The starting design was a 66-residue minibinder that laid two helices and their connecting loop against a bacterial cupin domain-containing protein, mostly across its strands. All structures and outcomes here are model predictions, not experimental results.

Target sequence: MGAGGLNVESADAGEPSLAEAEPDAGGCPEPQIIAAEALKTVAKPWGEERWLAHTNRYAGKILLLKKGHRLSLQYHERKHEVQYIDYGRVKYTLGTAKRPGEYREVVLEAGDVVVLPPGAVHRMEALEDTRFFEVSTPELEDIVRIEDDYGRAGPAL

Starting binder: MSDRAYAIAFFLAAAEVMAEPEFDPEELAGLSPEERRELRDEVIEERLEELREFHRELMARRRAQQ

A model of the two together, with the target as the first chain:
């Protein structure tokens, strides 16, 4: 299928989306090209997230977790999530919201996968600098934080 | 093949499997919102089992290459 295969729209990487924007997301699907340096990057106390995709059907992210830091102990009420360790070494704390406090730990390395259905309690702690990919259903704000080293625990105040 | 190629292959498979399921209206007829969510979750869980099998095959290929 070669016809129309490559429409090179040069994303001018000099200024990320000054213009305008994002076209459009919700409508007819058009190909989108995002230059690597223009990926949405969200700084976190433990490292950063780089967003590869967020559509109405799924989200895909790269997460960089600094050695010696860990994410919140948390679960999701509706989101399904899968994480693939690209490189590094990471300790997971795993459990279920139905049995609070009953957690187990496992150390994972490159190539390992964790499947996190709704209610799965999880926390990652980097034993080395770690990069992992996360793919999920699209619920962005579906997070219940149980513990957080950085003062973000969901009790919210 | 680099380890990054394995990560990319997994990511693409995961994105396809994880995509929010779509249902014909007749599949949803008469279902409560909770029942619709349970149906959605069941489909995703079945797809995730396929992803687990793909991951196992992918890692076996990676080990054989080393």
């Amino acid at each position: 299928m070669g016809a129309g295969g490559l429409n090179v729209e040069s994303a001018d990487a000099g200024e990320p989306s000054l213009a305008e924007a994002e076209p459009d997301a919700g409508g007819c699907p058009e190909p989108q090209i995002i230059a690597a340096e223009a990926l949405k990057t969200v700084a976190k106390p433990w490292g950063e997230e780089r967003w590869l995709a967020h559509t109405n059907r799924y989200a895909g992210k790269i997460l960089l977790l600094k050695k010696g830091h860990r994410l919140s102990l948390q679960y999701h009420e509706r989101k399904h999530e899968v994480q693939y360790i690209d490189y590094g070494r990471v300790k997971y704390t795993l459990g279920t919201a139905k049995r609070p406090g009953e957690y187990r730990e496992v150390v994972l390395e490159a190539g390992d996968v964790v499947v996190l259905p709704p209610g799965a309690v999880h926390r990652m702690e980097a034993l080395e600098d770690t990069r992992f990919f996360e793919v999920s259903t699209p619920e962005l704000e579906d997070i219940v934080r149980i513990e957080d080293d950085y003062g973000r625990a969901g009790p919210a105040l | 093949m680099s380890d990054r190629a394995y990560a990319i292959a997994f990511f693409l498979a995961a994105a396809e499997v994880m995509a929010e399921p779509e249902f014909d209206p007749e599949e949803l007829a008469g279902l409560s919102p909770e029942e619709r969510r349970e149906l959605r979750d069941e489909v995703i869980e079945e797809r995730l089992e396929e992803l687990r099998e793909f991951h196992r095959e992918l890692m076996a290929r990676r080990r054989a290459q080393q």

The binder's first helix set Ala7, Phe10, Phe11, Ala14, Ala15 and Met18 against a largely hydrophobic target surface including Tyr58, Val82, Tyr84, Phe133 and Val135. Its loop held target Arg57, while its second helix ran from target Arg78 and His80 across Val115 to Ala110.

In round one, with Arg4His, predicted binding improved. Binder Arg4 had only grazed target Asp86, whereas histidine hydrogen-bonded to target Asp86 and Arg131, and binder Ala7 also settled against Asp86. A compact ring that can donate and accept hydrogen bonds probably suited this mixed-charge pair. This became the running best.

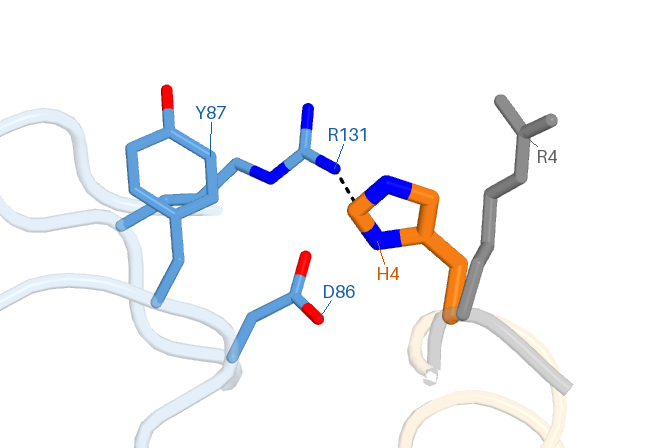
Arg4His beside target Asp86, Tyr87 and Arg131, with the old side chain gray, the new one orange and target residues blue. In every panel, a dashed line is a polar contact in that particular model; the discussion ignores those that don't recur across predictions.

Round two combined His4Asp, Tyr6Asp, Ala9Leu and Glu22Thr, and the variant's engagement with the target likely faded sharply. No reliable pose emerged. It gave up His4's hydrogen bonds and Glu22's salt bridge to target Arg57, and may have set an acid against target Asp86, but no single change could be blamed.

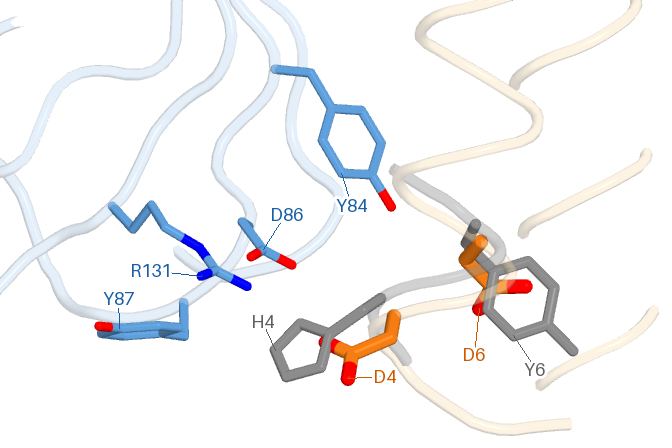
His4Asp and Tyr6Asp with target Tyr84, Asp86, Tyr87 and Arg131.

The takeaway for round three's His4Asp, Ala14Met, Met18Phe and Met59Gln was that predicted binding deteriorated badly. The binder could not be placed with confidence. Besides replacing His4, the set enlarged two residues touching target Val135 and put a polar group where Met59 had met target Tyr84. Any of these could have hurt.

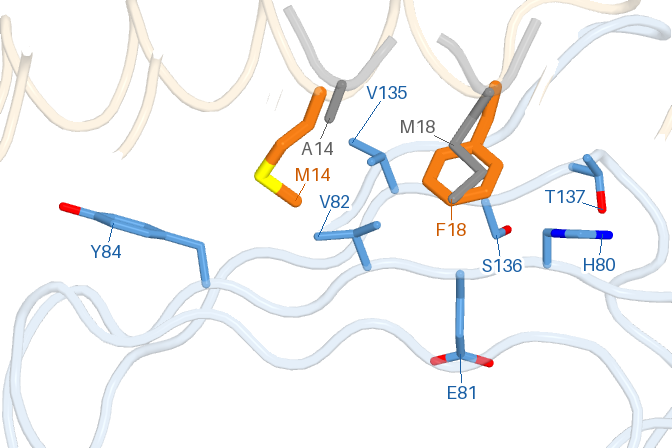
Met18Phe and Ala14Met with target residues including His80, Val82 and Val135.

With Glu20Ala, Arg37His, Asp41Glu and His55Thr in round four, modelled binding weakened greatly. The pose became uncertain. Binder Asp41 had hydrogen-bonded to target His80, and binder His55 to the backbone of target Gly111. Altering their reach may have broken those bonds, though the changes near target Arg57 and Arg78 could also have contributed.

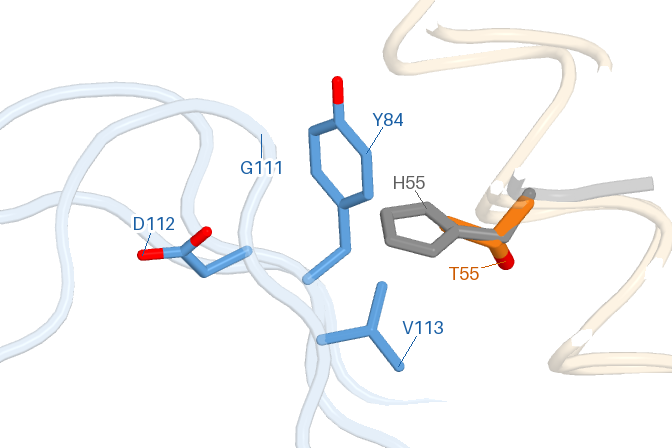
His55Thr, overlaid on the earlier pose, with target Tyr84, Gly111, Asp112 and Val113.

In round five, the Phe11Tyr, Ala19Glu, Glu45Val and Arg62Glu variant's engagement likely fell away steeply. It had no dependable pose. Phe11 had rested on target Leu52, Gly60, Phe133 and Val135, where a hydroxyl might be buried without a partner, and Arg62 had hydrogen-bonded to target Ala110's backbone. Both were only suspects, and the Arg4His design remained the running best.

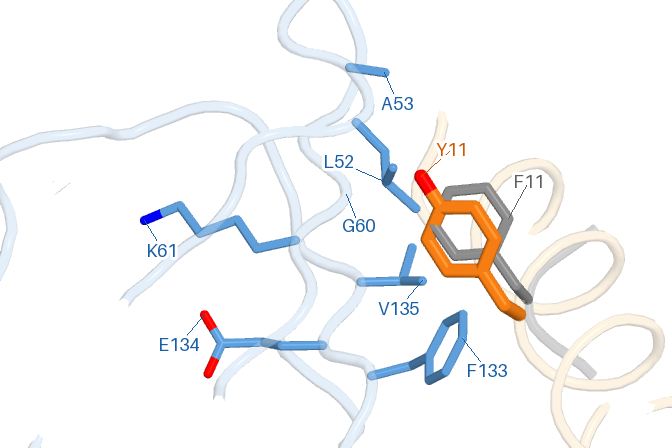
Phe11Tyr, overlaid on the earlier pose, with target residues including Leu52, Gly60, Phe133 and Val135.

For Ala15Leu in round six, the takeaway was that predicted binding improved. Alanine had touched target Tyr58, and leucine reached target Val135 too, presumably filling spare hydrophobic space. The change was kept, even though binder Arg37 and Arg62 stopped packing against target Arg78 and Ala110, respectively.

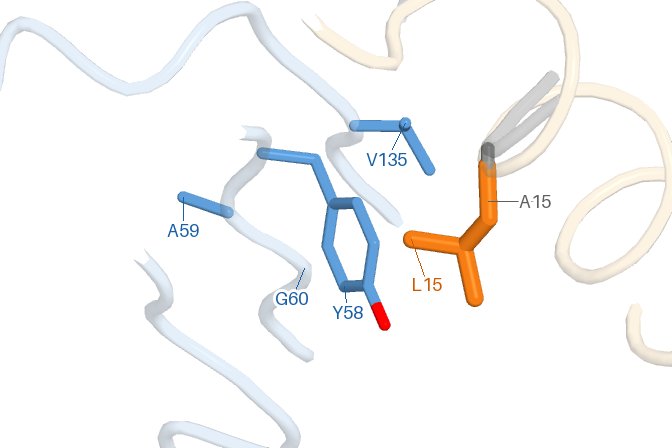
Ala15Leu with target Tyr58, Ala59, Gly60 and Val135.

With Ala9Leu, Met18Tyr, Pro33Glu and Leu48Ile in round seven, computed binding strengthened. Tyr18 kept methionine's target partners (His80, Glu81, Val82, Val135 and Ser136), Ile48 stayed on target Val115, and binder positions 9 and 33 still made no lasting contact. Binder Arg62 regained target Ala110, while binder Leu51 lost target Val82. The tyrosine ring may have filled its site better, but no change could be credited alone. All four were carried forward.

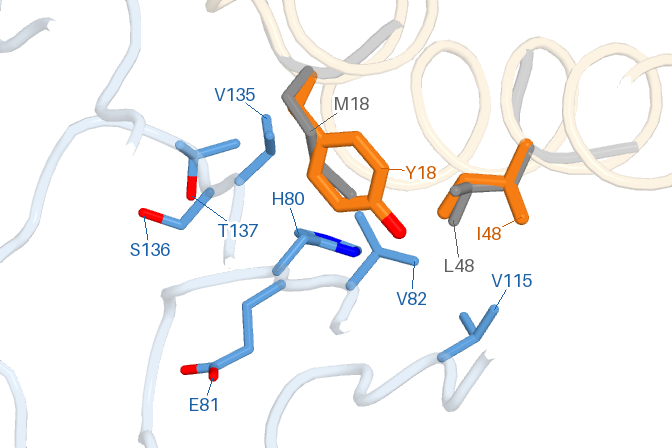
Met18Tyr and Leu48Ile with target residues including His80, Val82, Val115 and Val135.

In round eight, the Ile44Lys variant's engagement likely dropped drastically. Isoleucine had lain against target His80, and with lysine no convincing pose remained. A flexible, charged chain was probably a poor substitute for a branched hydrocarbon against that ring.

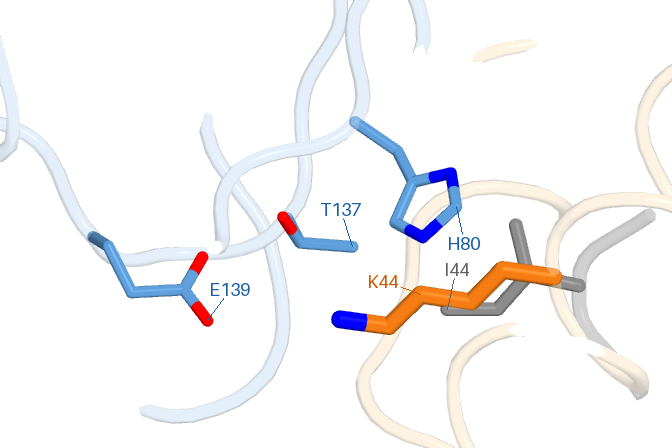
Ile44Lys, overlaid on the earlier pose, with target His80, Thr137 and Glu139.

Round nine's takeaway for Ala13Tyr was that predicted binding improved. Neither residue touched the target consistently, and binder Arg62 slipped off target Ala110, so the contacts did not explain the gain. This variant became the running best.

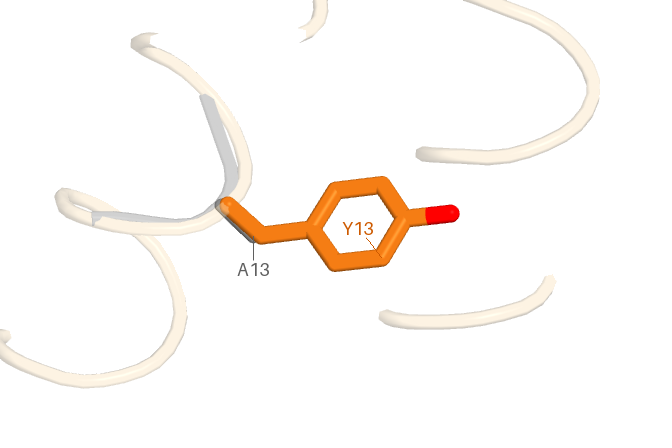
Ala13Tyr, with no target residue near enough to draw.

With Arg62Met in round ten, expected binding weakened considerably. Both side chains only brushed target Ala110 and Gly111, leaving the size of the loss unexplained.

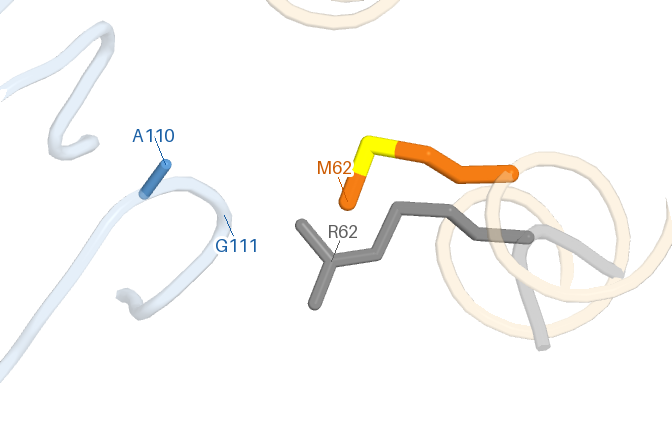
Arg62Met with target Ala110 and Gly111.

In round eleven, the Tyr6Met, His55Ala, Met59Leu and Arg62Leu variant's engagement likely faded severely. No trustworthy pose was found. Alanine could not reproduce His55's side-chain hydrogen bond to target Gly111, and probably lost its packing against target Tyr84 and Val113. However, the neighbouring Met59 changed too, and replacing Arg62 alone had already proved costly.

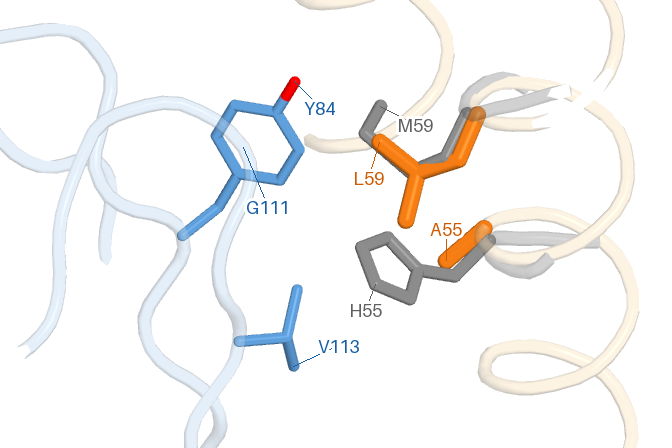
Met59Leu and His55Ala, overlaid on the earlier pose, with target Tyr84, Gly111 and Val113.

For Ile44Gln in round twelve, the upshot was that modelled binding deteriorated sharply. As with lysine, the binder had no settled placement. Since glutamine is neutral, the shared problem was probably the loss of isoleucine's nonpolar fit against target His80, rather than charge alone.

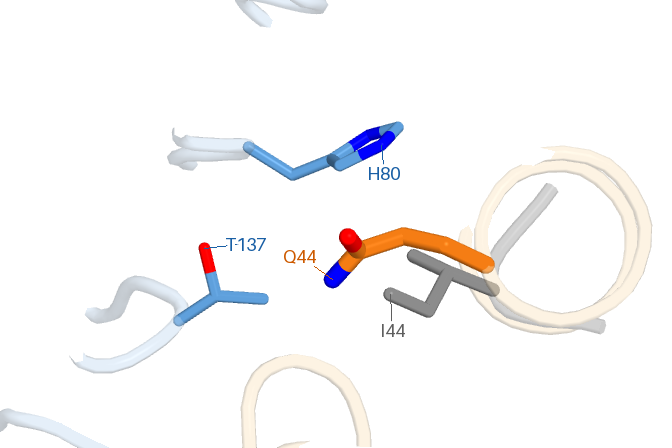
Ile44Gln, overlaid on the earlier pose, with target His80 and Thr137.

With Ile48Ser in round thirteen, predicted binding weakened. Isoleucine, like leucine before it, had covered target Val115, while serine made no persistent contact. It was apparently too short and polar for that hydrophobic spot.

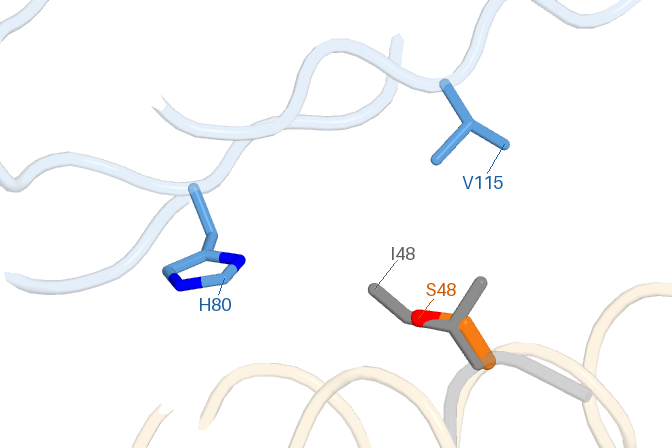
Ile48Ser with target His80 and Val115.

In round fourteen, the Tyr18Arg variant's engagement likely fell a long way. Its pose could not be pinned down. Methionine and tyrosine had both fitted against target Val82 and Val135, which suggested that burying a charge there cost more than nearby target Glu81 could repay.

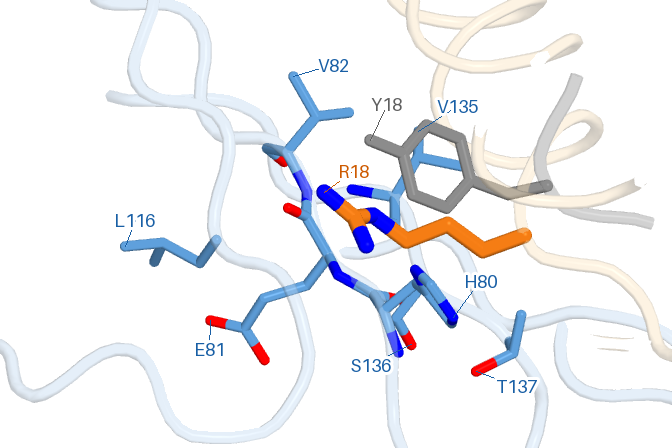
Tyr18Arg, overlaid on the earlier pose, with target residues including His80, Glu81, Val82 and Val135.

The takeaway for round fifteen's Glu45Gln was that predicted binding deteriorated. Glutamate had skimmed target His80, and glutamine skimmed both His80 and target Pro117. Removing the charge may have mattered, but such faint contacts offered no clear explanation.

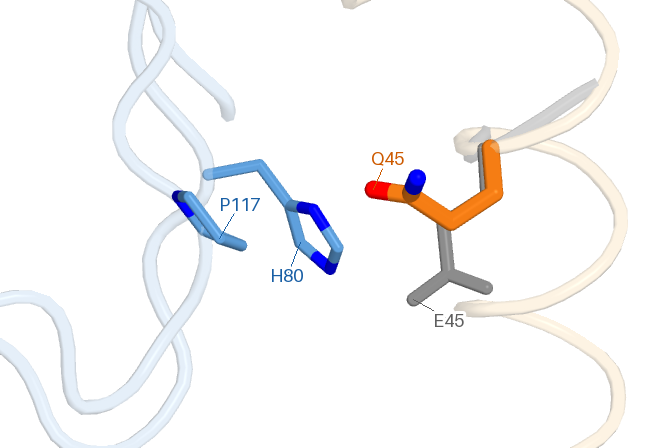
Glu45Gln with target His80 and Pro117.

With Glu33Tyr in round sixteen, computed binding held about steady. Tyrosine turned a glancing contact with target Arg78 into a hydrogen bond, perhaps merely offsetting the lost attraction between opposite charges. The running best kept Glu33.

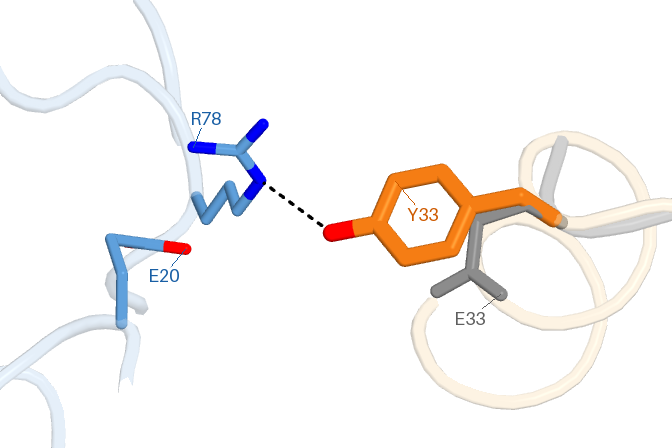
Glu33Tyr with target Glu20 and Arg78.

In round seventeen, the Phe11Trp variant's engagement likely declined steeply. Tryptophan met the same target residues, Leu52, Gly60, Phe133 and Val135, and binder Arg62 even returned to target Ala110, so lost contacts were not the explanation. The larger ring may have fitted poorly in a site that suited phenylalanine, consistent with the earlier set containing Phe11Tyr.

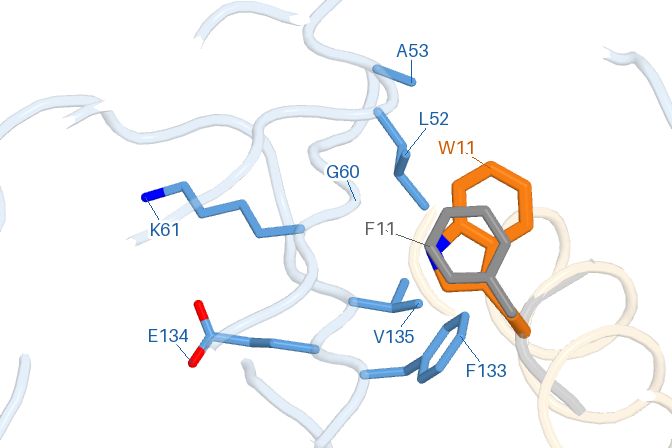
Phe11Trp, with the old binder overlaid on the new pose, beside target residues including Leu52, Gly60, Phe133 and Val135.

The overall best was the round nine design, carrying Arg4His, Ala9Leu, Ala13Tyr, Ala15Leu, Met18Tyr, Pro33Glu and Leu48Ile. Its predicted binding was far better than the starting design's, and its interface was modelled with confidence.

Final binder: MSDHAYAILFFLYALEVYAEPEFDPEELAGLSEEERRELRDEVIEERIEELREFHRELMARRRAQQ

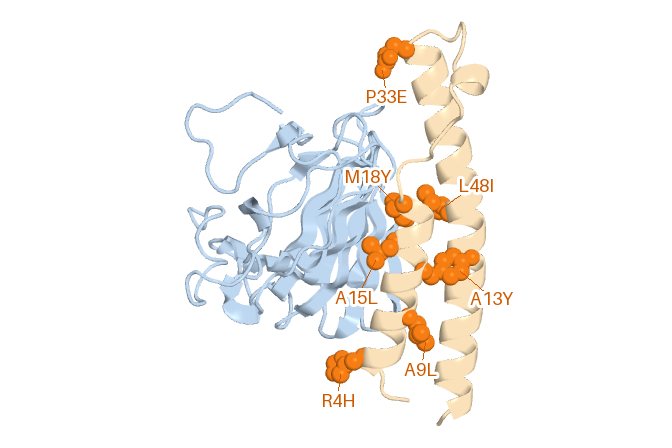
The whole final complex, with the target pale blue, the binder pale orange and side chains that differ from the start as orange spheres.

For this target, the predictions favored a closely fitted hydrophobic centre. On the binder, that meant phenylalanine at 11 over target Gly60 and Phe133, leucine at 15 bridging target Tyr58 and Val135, and a large uncharged residue such as tyrosine at 18. They also favored isoleucine at 44 against target His80 and a branched hydrocarbon at 48 on target Val115. Binder Ala7, Phe10, Ala14 and Met59 completed the packing, though none was tested alone.

Around that centre, the predictions favored histidine at binder position 4 for target Asp86 and Arg131. The best design also retained polar links whose individual worth was not established: binder Glu20 and Glu22 to target Arg57, binder Arg40 to target Thr137 and Glu139, binder Asp41 to target His80, and binder His55 to target Gly111. Binder Tyr13, Glu45 and Arg62 were preferred over the alternatives tried, despite little or no contact. The changes to avoid, by these predictions, were extra bulk at 11, a positive charge at 18, and polar side chains at 44 or 48.